Nanobody design against a Hymenobacter LytTR-type domain

The target is an HTH LytTR-type domain-containing protein from Hymenobacter.

Target sequence: MRLAEVWLFEISGSYTQIYFDQHRPLIPRTLQHLEQRLDGRVFFRANRQQIINLNWVESIEPWFSNTLKIRLRGGPEVEVSRQQSGRFRELLSL

Starting nanobody, numbered sequentially along the chain: QVQLVESGGGSVQAGGSLRLSCAASGRTSSIFATAWFRQAPGKERENVAVITKSEGIIYYAESVKGRFTISRDNAKNTVYLQMNSLKPEDTAVYYCAARDSIYGNFIRESYYDYWGQGTQVTVSS

The predicted pose of the binder on its target:
Amino acid sequence: MRLAEVWLFEISGSYTQIYFDQHRPLIPRTLQHLEQRLDGRVFFRANRQQIINLNWVESIEPWFSNTLKIRLRGGPEVEVSRQQSGRFRELLSL
Amino acid sequence: QVQLVESGGGSVQAGGSLRLSCAASGRTSSIFATAWFRQAPGKERENVAVITKSEGIIYYAESVKGRFTISRDNAKNTVYLQMNSLKPEDTAVYYCAARDSIYGNFIRESYYDYWGQGTQVTVSS
Repeated sequence: MRLAEVWLFEISGSYTQIYFDQHRPLIPRTLQHLEQRLDGRVFFRANRQQIINLNWVESIEPWFSNTLKIRLRGGPEVEVSRQQSGRFRELLSL
Repeated sequence: QVQLVESGGGSVQAGGSLRLSCAASGRTSSIFATAWFRQAPGKERENVAVITKSEGIIYYAESVKGRFTISRDNAKNTVYLQMNSLKPEDTAVYYCAARDSIYGNFIRESYYDYWGQGTQVTVSS
């Protein structure tokens, strides 16, 4: 499994679910652990429950309370929390 | 007031390579994203690749992933499309487009404000 093909990491109970192609394997690692190991120029912590691959982002919309709504390739939607929106804009040089 | 000029198009045999350039002038500091689109005869214009100013987002259409590379040179205000392993189905007029806003869809042409004139790429079998 190549990391470049992973488009989402998401909390699933006490595990993290990995999303690539149609595969949804579970790993016993926290998003905090993954965030420290993953390339931060490619993977971004959108909220407490999700890390997204920025290269899969298809659209960005403003959302409630200074959050952002992100659509990934294929249709999944992810909200960038208020806490993370500033870091997201900074990463995009905004 | 952004002007885009493409260059680097031409004819090449299948399996060959070309590098397209998109030079931007005017109020280039306002540009958030630059994209390449292409239009084959009788077909609708389609997205090929997108790159944001910071390179925070780099997106490729599935049909070109692994063969094409989009990059930028900020000092020259120029975005490149390196096209390798070209196929006859890559034959099209290639357009450079740019947008100021971060909001909206990155692959839909309606969200792009500035457009170049296009450059022809022809790939023979």

Every structure and binding outcome here is computed rather than measured.

1. Predicted effect on affinity of F to L at position 32 and F to V at position 106: strongly detrimental. In the starting binder, F32 in CDR1 rests on target L92 and L94, and F106 in CDR3 covers target V57, E58 and I60. Shrinking both may remove too much hydrophobic surface, but the variant has no reliable pose to confirm this.

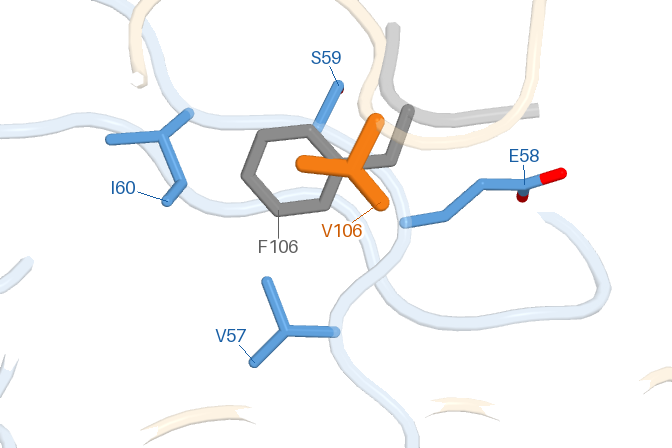
F to V at position 106 beside target V57, E58 and I60, with the old side chain gray, the new one orange and target residues blue. Only one of the repeated predictions is pictured each time, with dashes for its possible hydrogen bonds; the text counts only contacts that most of the models share.

2. The model says I to M at position 102 strengthens the interface. This CDR3 residue leaves target L94 and settles against target I60 and R89. The longer, unbranched methionine probably reaches between strand and helix more easily. This variant becomes the working design.

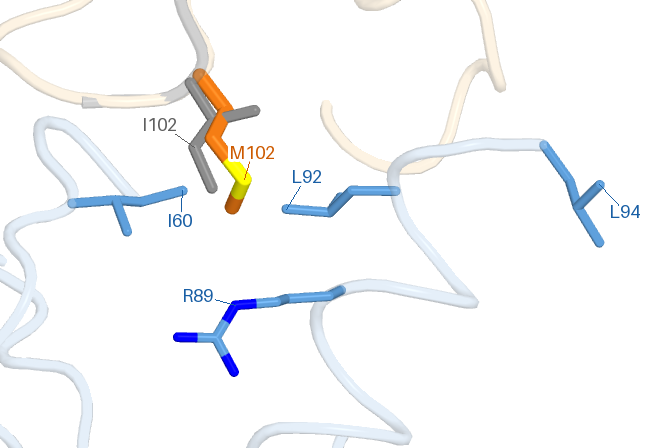
I to M at position 102, with target I60, R89 and L94.

3. Swapping I to E at position 57 and I to V at position 107 greatly reduces predicted affinity. Binder I57 in CDR2 lies against target V57 and L92, and binder I107 in CDR3 against target E58. The variant cannot be placed confidently. A charge on that hydrophobic patch is a plausible cause, though the swaps are not tested separately.

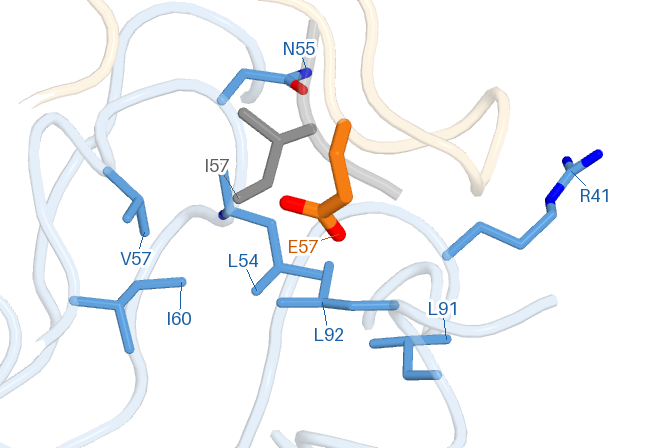
I to E at position 57, overlaid on the earlier pose near target V57 and L92.

4. Under F to W at position 106 and I to S at position 107, the interface is expected to become much weaker. Tryptophan keeps the backbone hydrogen bond with target E58 and reaches target L92, but neither new side chain packs against E58. Framework Y60 and E62 also lose their hydrogen bond and salt bridge to target R73, suggesting that the binder shifts.

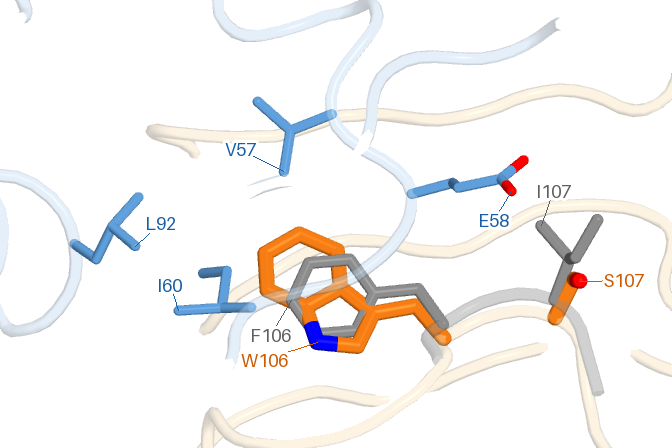
F to W at position 106 and I to S at position 107, with target E58 and L92.

5. Compared with the working design, K to R at position 53 with G to A at position 56 produces tighter predicted binding. Both original CDR2 residues only graze the target. Arginine now hydrogen-bonds to the backbone of target S93, and alanine sets its methyl group against target L91. Either contact could explain the gain, and both swaps are kept.

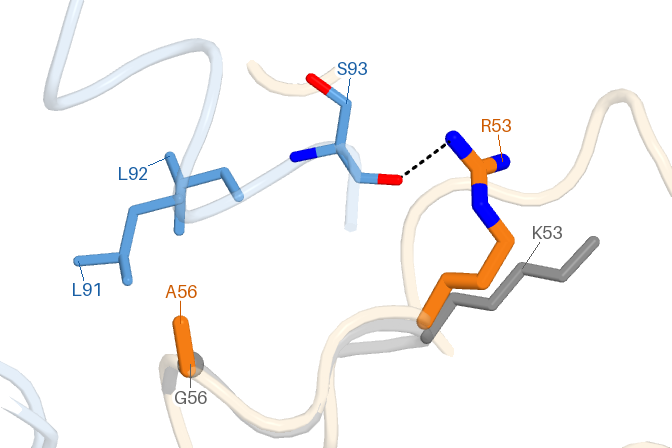
K to R at position 53 and G to A at position 56, with target L91 and S93.

6. If F to L at position 106 and Y to E at position 111 go ahead, the working design is predicted to be outperformed. Leucine gives up target V57 and I60 but retains its packing and backbone bond with target E58, while binder Y59 gains a hydrogen bond and packing there. The smaller side chain may let Y59 settle closer. Position 111 in CDR3 has no stable target contact before or after, though an indirect contribution is possible. Both swaps carry forward.

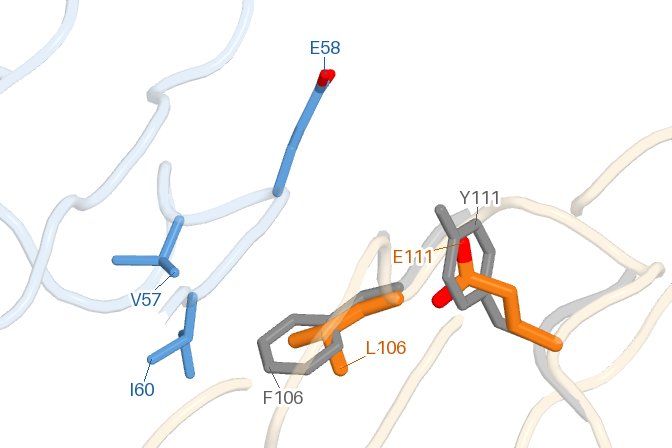
F to L at position 106 and Y to E at position 111, with target V57, E58 and I60.

7. Expected effect on affinity of Y to I at position 103 and N to A at position 105: highly detrimental. In CDR3, Y103 spans target I60, E61 and P62 and hydrogen-bonds to target R89, whereas isoleucine retains only P62. Position 105 stays marginal. Binder Y59 and Y60 also lose their bonds to target E58 and R73, so the damage appears to spread beyond the loop.

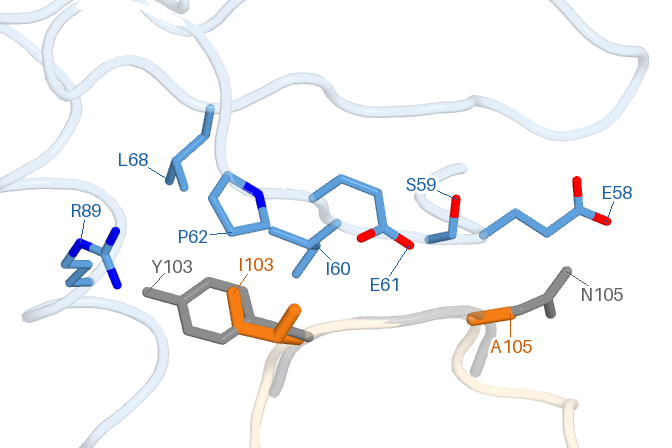
Y to I at position 103 and N to A at position 105, with target E58 through P62 and R89.

8. The model says R to N at position 53 with I to R at position 58 leaves the interface about as strong. Binder R53, which now leans on target L94, gives way to an asparagine that does the same. Position 58 in CDR2 bonds to target N55 through its backbone, which arginine preserves. Neither swap is kept.

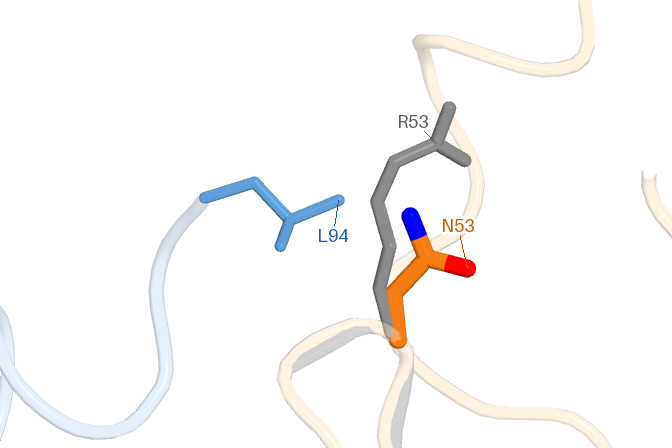
R to N at position 53, beside target L94.

9. Swapping A to R at position 56 and Y to I at position 103 reduces predicted affinity. Arginine adds contact with target R41 and L92, and binder M102 also reaches L92, but isoleucine loses target E61 and the bond to target R89. Both variants with this isoleucine fall behind, which suggests the tyrosine matters, although neither isolates it.

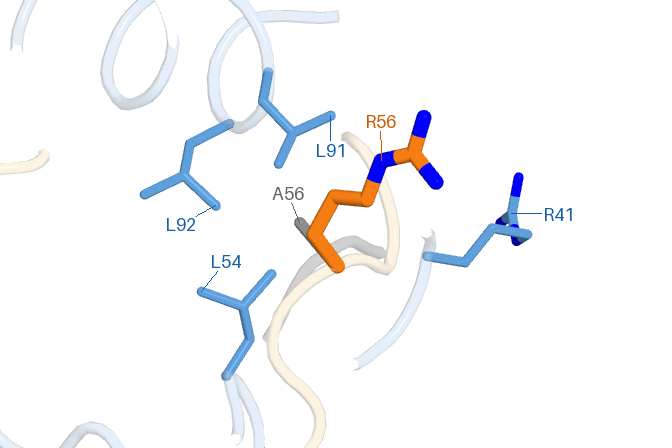
A to R at position 56, with target R41, L91 and L92.

10. Under S to I at position 54 and A to S at position 56, the modelled interface becomes far weaker. The hydroxyl of S54 in CDR2 bonds to the backbone of target L91 and L92, while isoleucine offers only packing there and on target F88. The new serine bonds to target R41 and N55, but binder I57 leaves target L92, and binder I58 and Y59 lose their hydrogen bonds. The new contacts apparently cannot compensate for a rearranged CDR2.

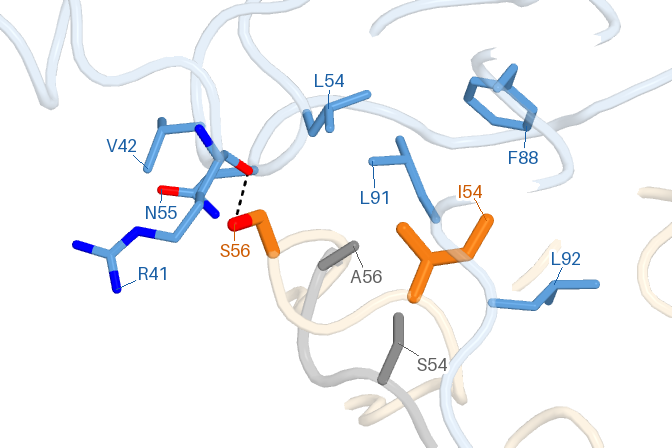
S to I at position 54 and A to S at position 56, with target R41, N55, L91 and L92.

11. Against the working design, F to Y at position 32 with S to P at position 54 produces much looser predicted binding. Both original residues touch target L92, and no dependable pose emerges for the variant. Proline removes the serine hydroxyl and constrains the loop, while tyrosine brings a polar group toward a leucine, so either could contribute.

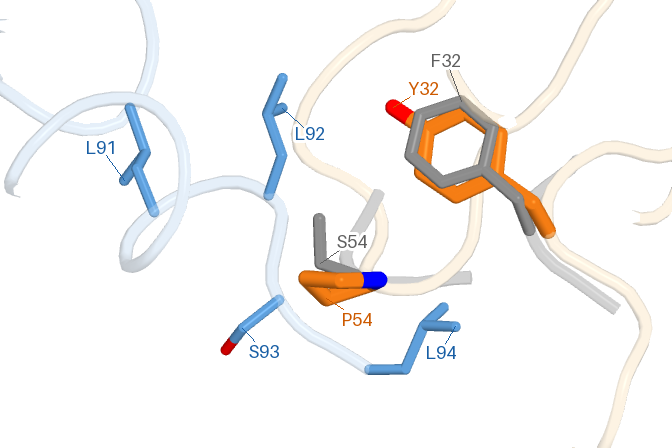
F to Y at position 32 and S to P at position 54, with target L91 through L94.

12. If F to W at position 32 and S to Y at position 54 go ahead, the working design remains by far the better predicted binder. Tryptophan stays on target L92 and bonds to its backbone. Tyrosine lies on target S93 and L94 without the serine's hydrogen bonds, and binder Y59 loses its bond to target E58. This fits a preference for a small hydrogen-bond donor at position 54.

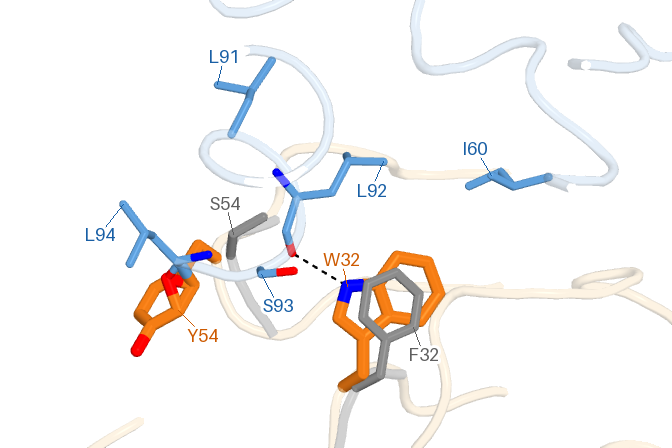
F to W at position 32 and S to Y at position 54, with target L91 through L94.

13. Computed effect on affinity of I to D at position 58 and Y to Q at position 59: detrimental. Aspartate keeps the backbone bond to target N55. Glutamine bonds to the backbone of target V57 but forfeits the tyrosine's bond to target E58 and its packing on target E58 and R73. Losing the ring is a likely cause, though the added charge may also count.

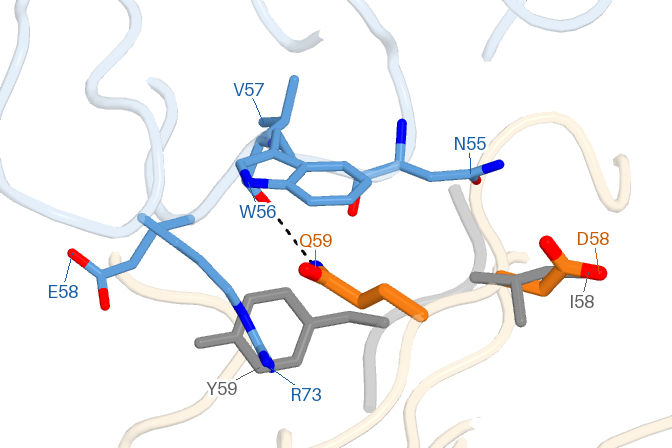
I to D at position 58 and Y to Q at position 59, with target N55, V57, E58 and R73.

14. The model says G to S at position 104 with N to I at position 105 weakens the interface severely. Serine retains the backbone bond with target I60, and isoleucine gains packing on target S59. However, binder Y59 leaves target E58, and binder Y60 loses its bond to target R73. A bulkier, less flexible CDR3 may alter how the binder sits.

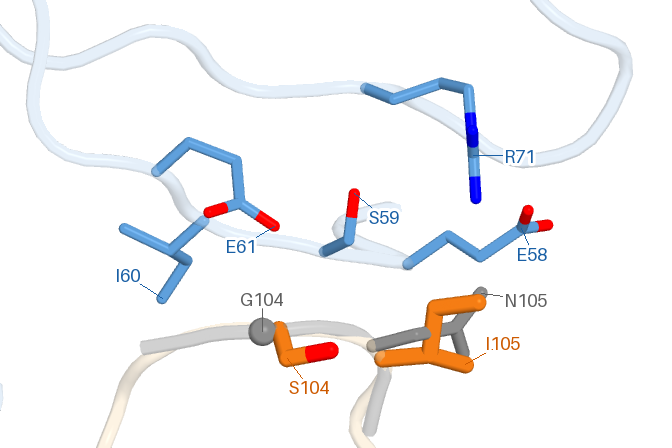
G to S at position 104 and N to I at position 105, with target E58, S59 and I60.

15. The swap of L to K at position 106 reduces predicted affinity. The backbone bond with target E58 survives, but packing against that residue disappears and no salt bridge replaces it. The position seems to benefit more from nonpolar contact than from an opposite charge.

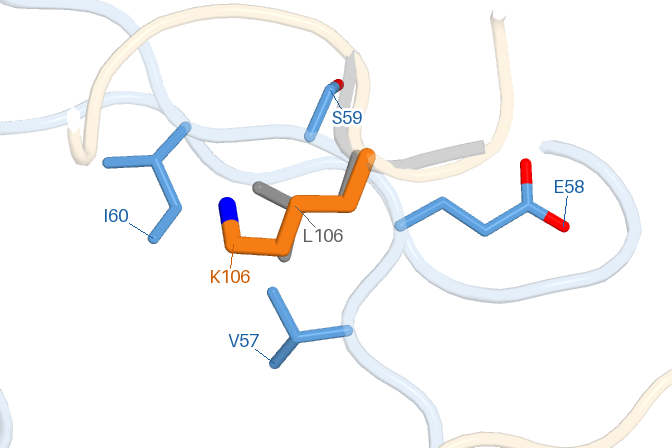
L to K at position 106, with target V57 through I60.

16. Under R to Y at position 53 and G to L at position 104, the interface is predicted to weaken sharply. Beforehand, binder R53 touches target L94 and binder G104 pairs backbones with target I60. Leucine may crowd that close approach, but the variant's pose is too uncertain to show it.

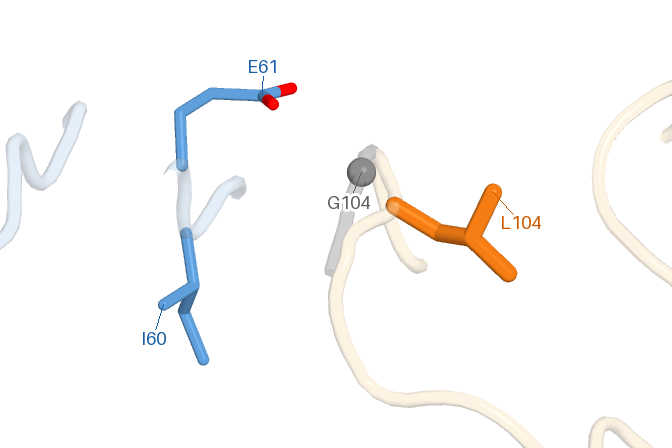
G to L at position 104, overlaid on the earlier pose beside target I60 and E61.

17. Compared with the working design, Y to T at position 103 with L to D at position 106 produces far looser computed binding. No trustworthy pose results. Threonine is probably too short to replace the tyrosine's contacts with target I60 through P62 and R89, and aspartate may repel target E58 where leucine packs.

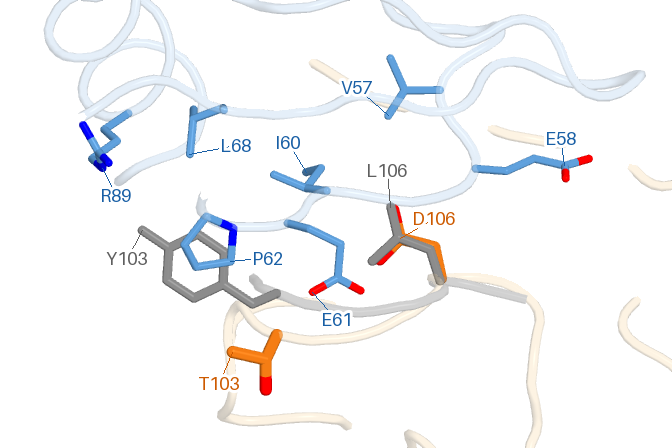
Y to T at position 103 and L to D at position 106, overlaid on the earlier pose near target E58, P62 and R89.

The best design is variant 6, predicted to bind far better than the start. It carries K to R at position 53, G to A at position 56, I to M at position 102, F to L at position 106 and Y to E at position 111.

Final sequence: QVQLVESGGGSVQAGGSLRLSCAASGRTSSIFATAWFRQAPGKERENVAVITRSEAIIYYAESVKGRFTISRDNAKNTVYLQMNSLKPEDTAVYYCAARDSMYGNLIRESEYDYWGQGTQVTVSS

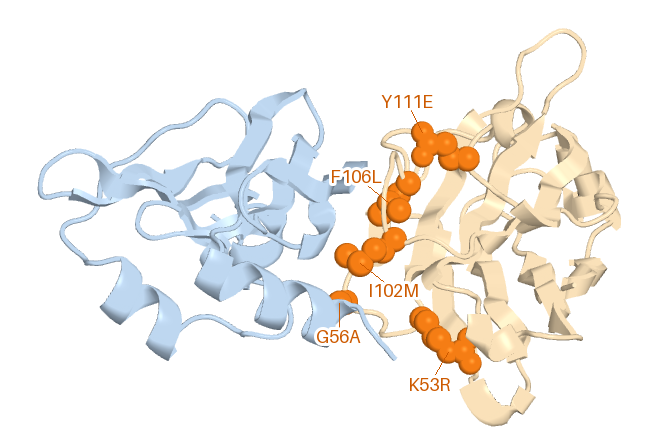
The final complex, with the target pale blue, the binder pale orange and side chains changed from the start as orange spheres.

The predictions favor a binder that pairs with the target's strand from E58 to P62 and covers the hydrophobic surface around target L91 and L92. In CDR3, that means flexible methionine at 102, tyrosine's ring and hydroxyl at 103, glycine at 104 and a medium nonpolar residue at 106, with the last two supplying the backbone pairing. CDR2 does best with a small hydroxyl at 54, alanine at 56, a hydrophobe at 57 and tyrosine at 59. Binder F32 and I107 add packing, while framework Y60 and E62 hold target R73. Binder positions 53 and 58 appear to allow some variety.

The predictions disfavor charge at binder positions 57 and 106, replacing the serine at 54 or glycine at 104, and removing the rings at 59 or 103. Most of these preferences are inferred from paired swaps. Across several variants, extra local contacts fail to pay when hydrogen bonds to target E58, R73 or R89 are lost.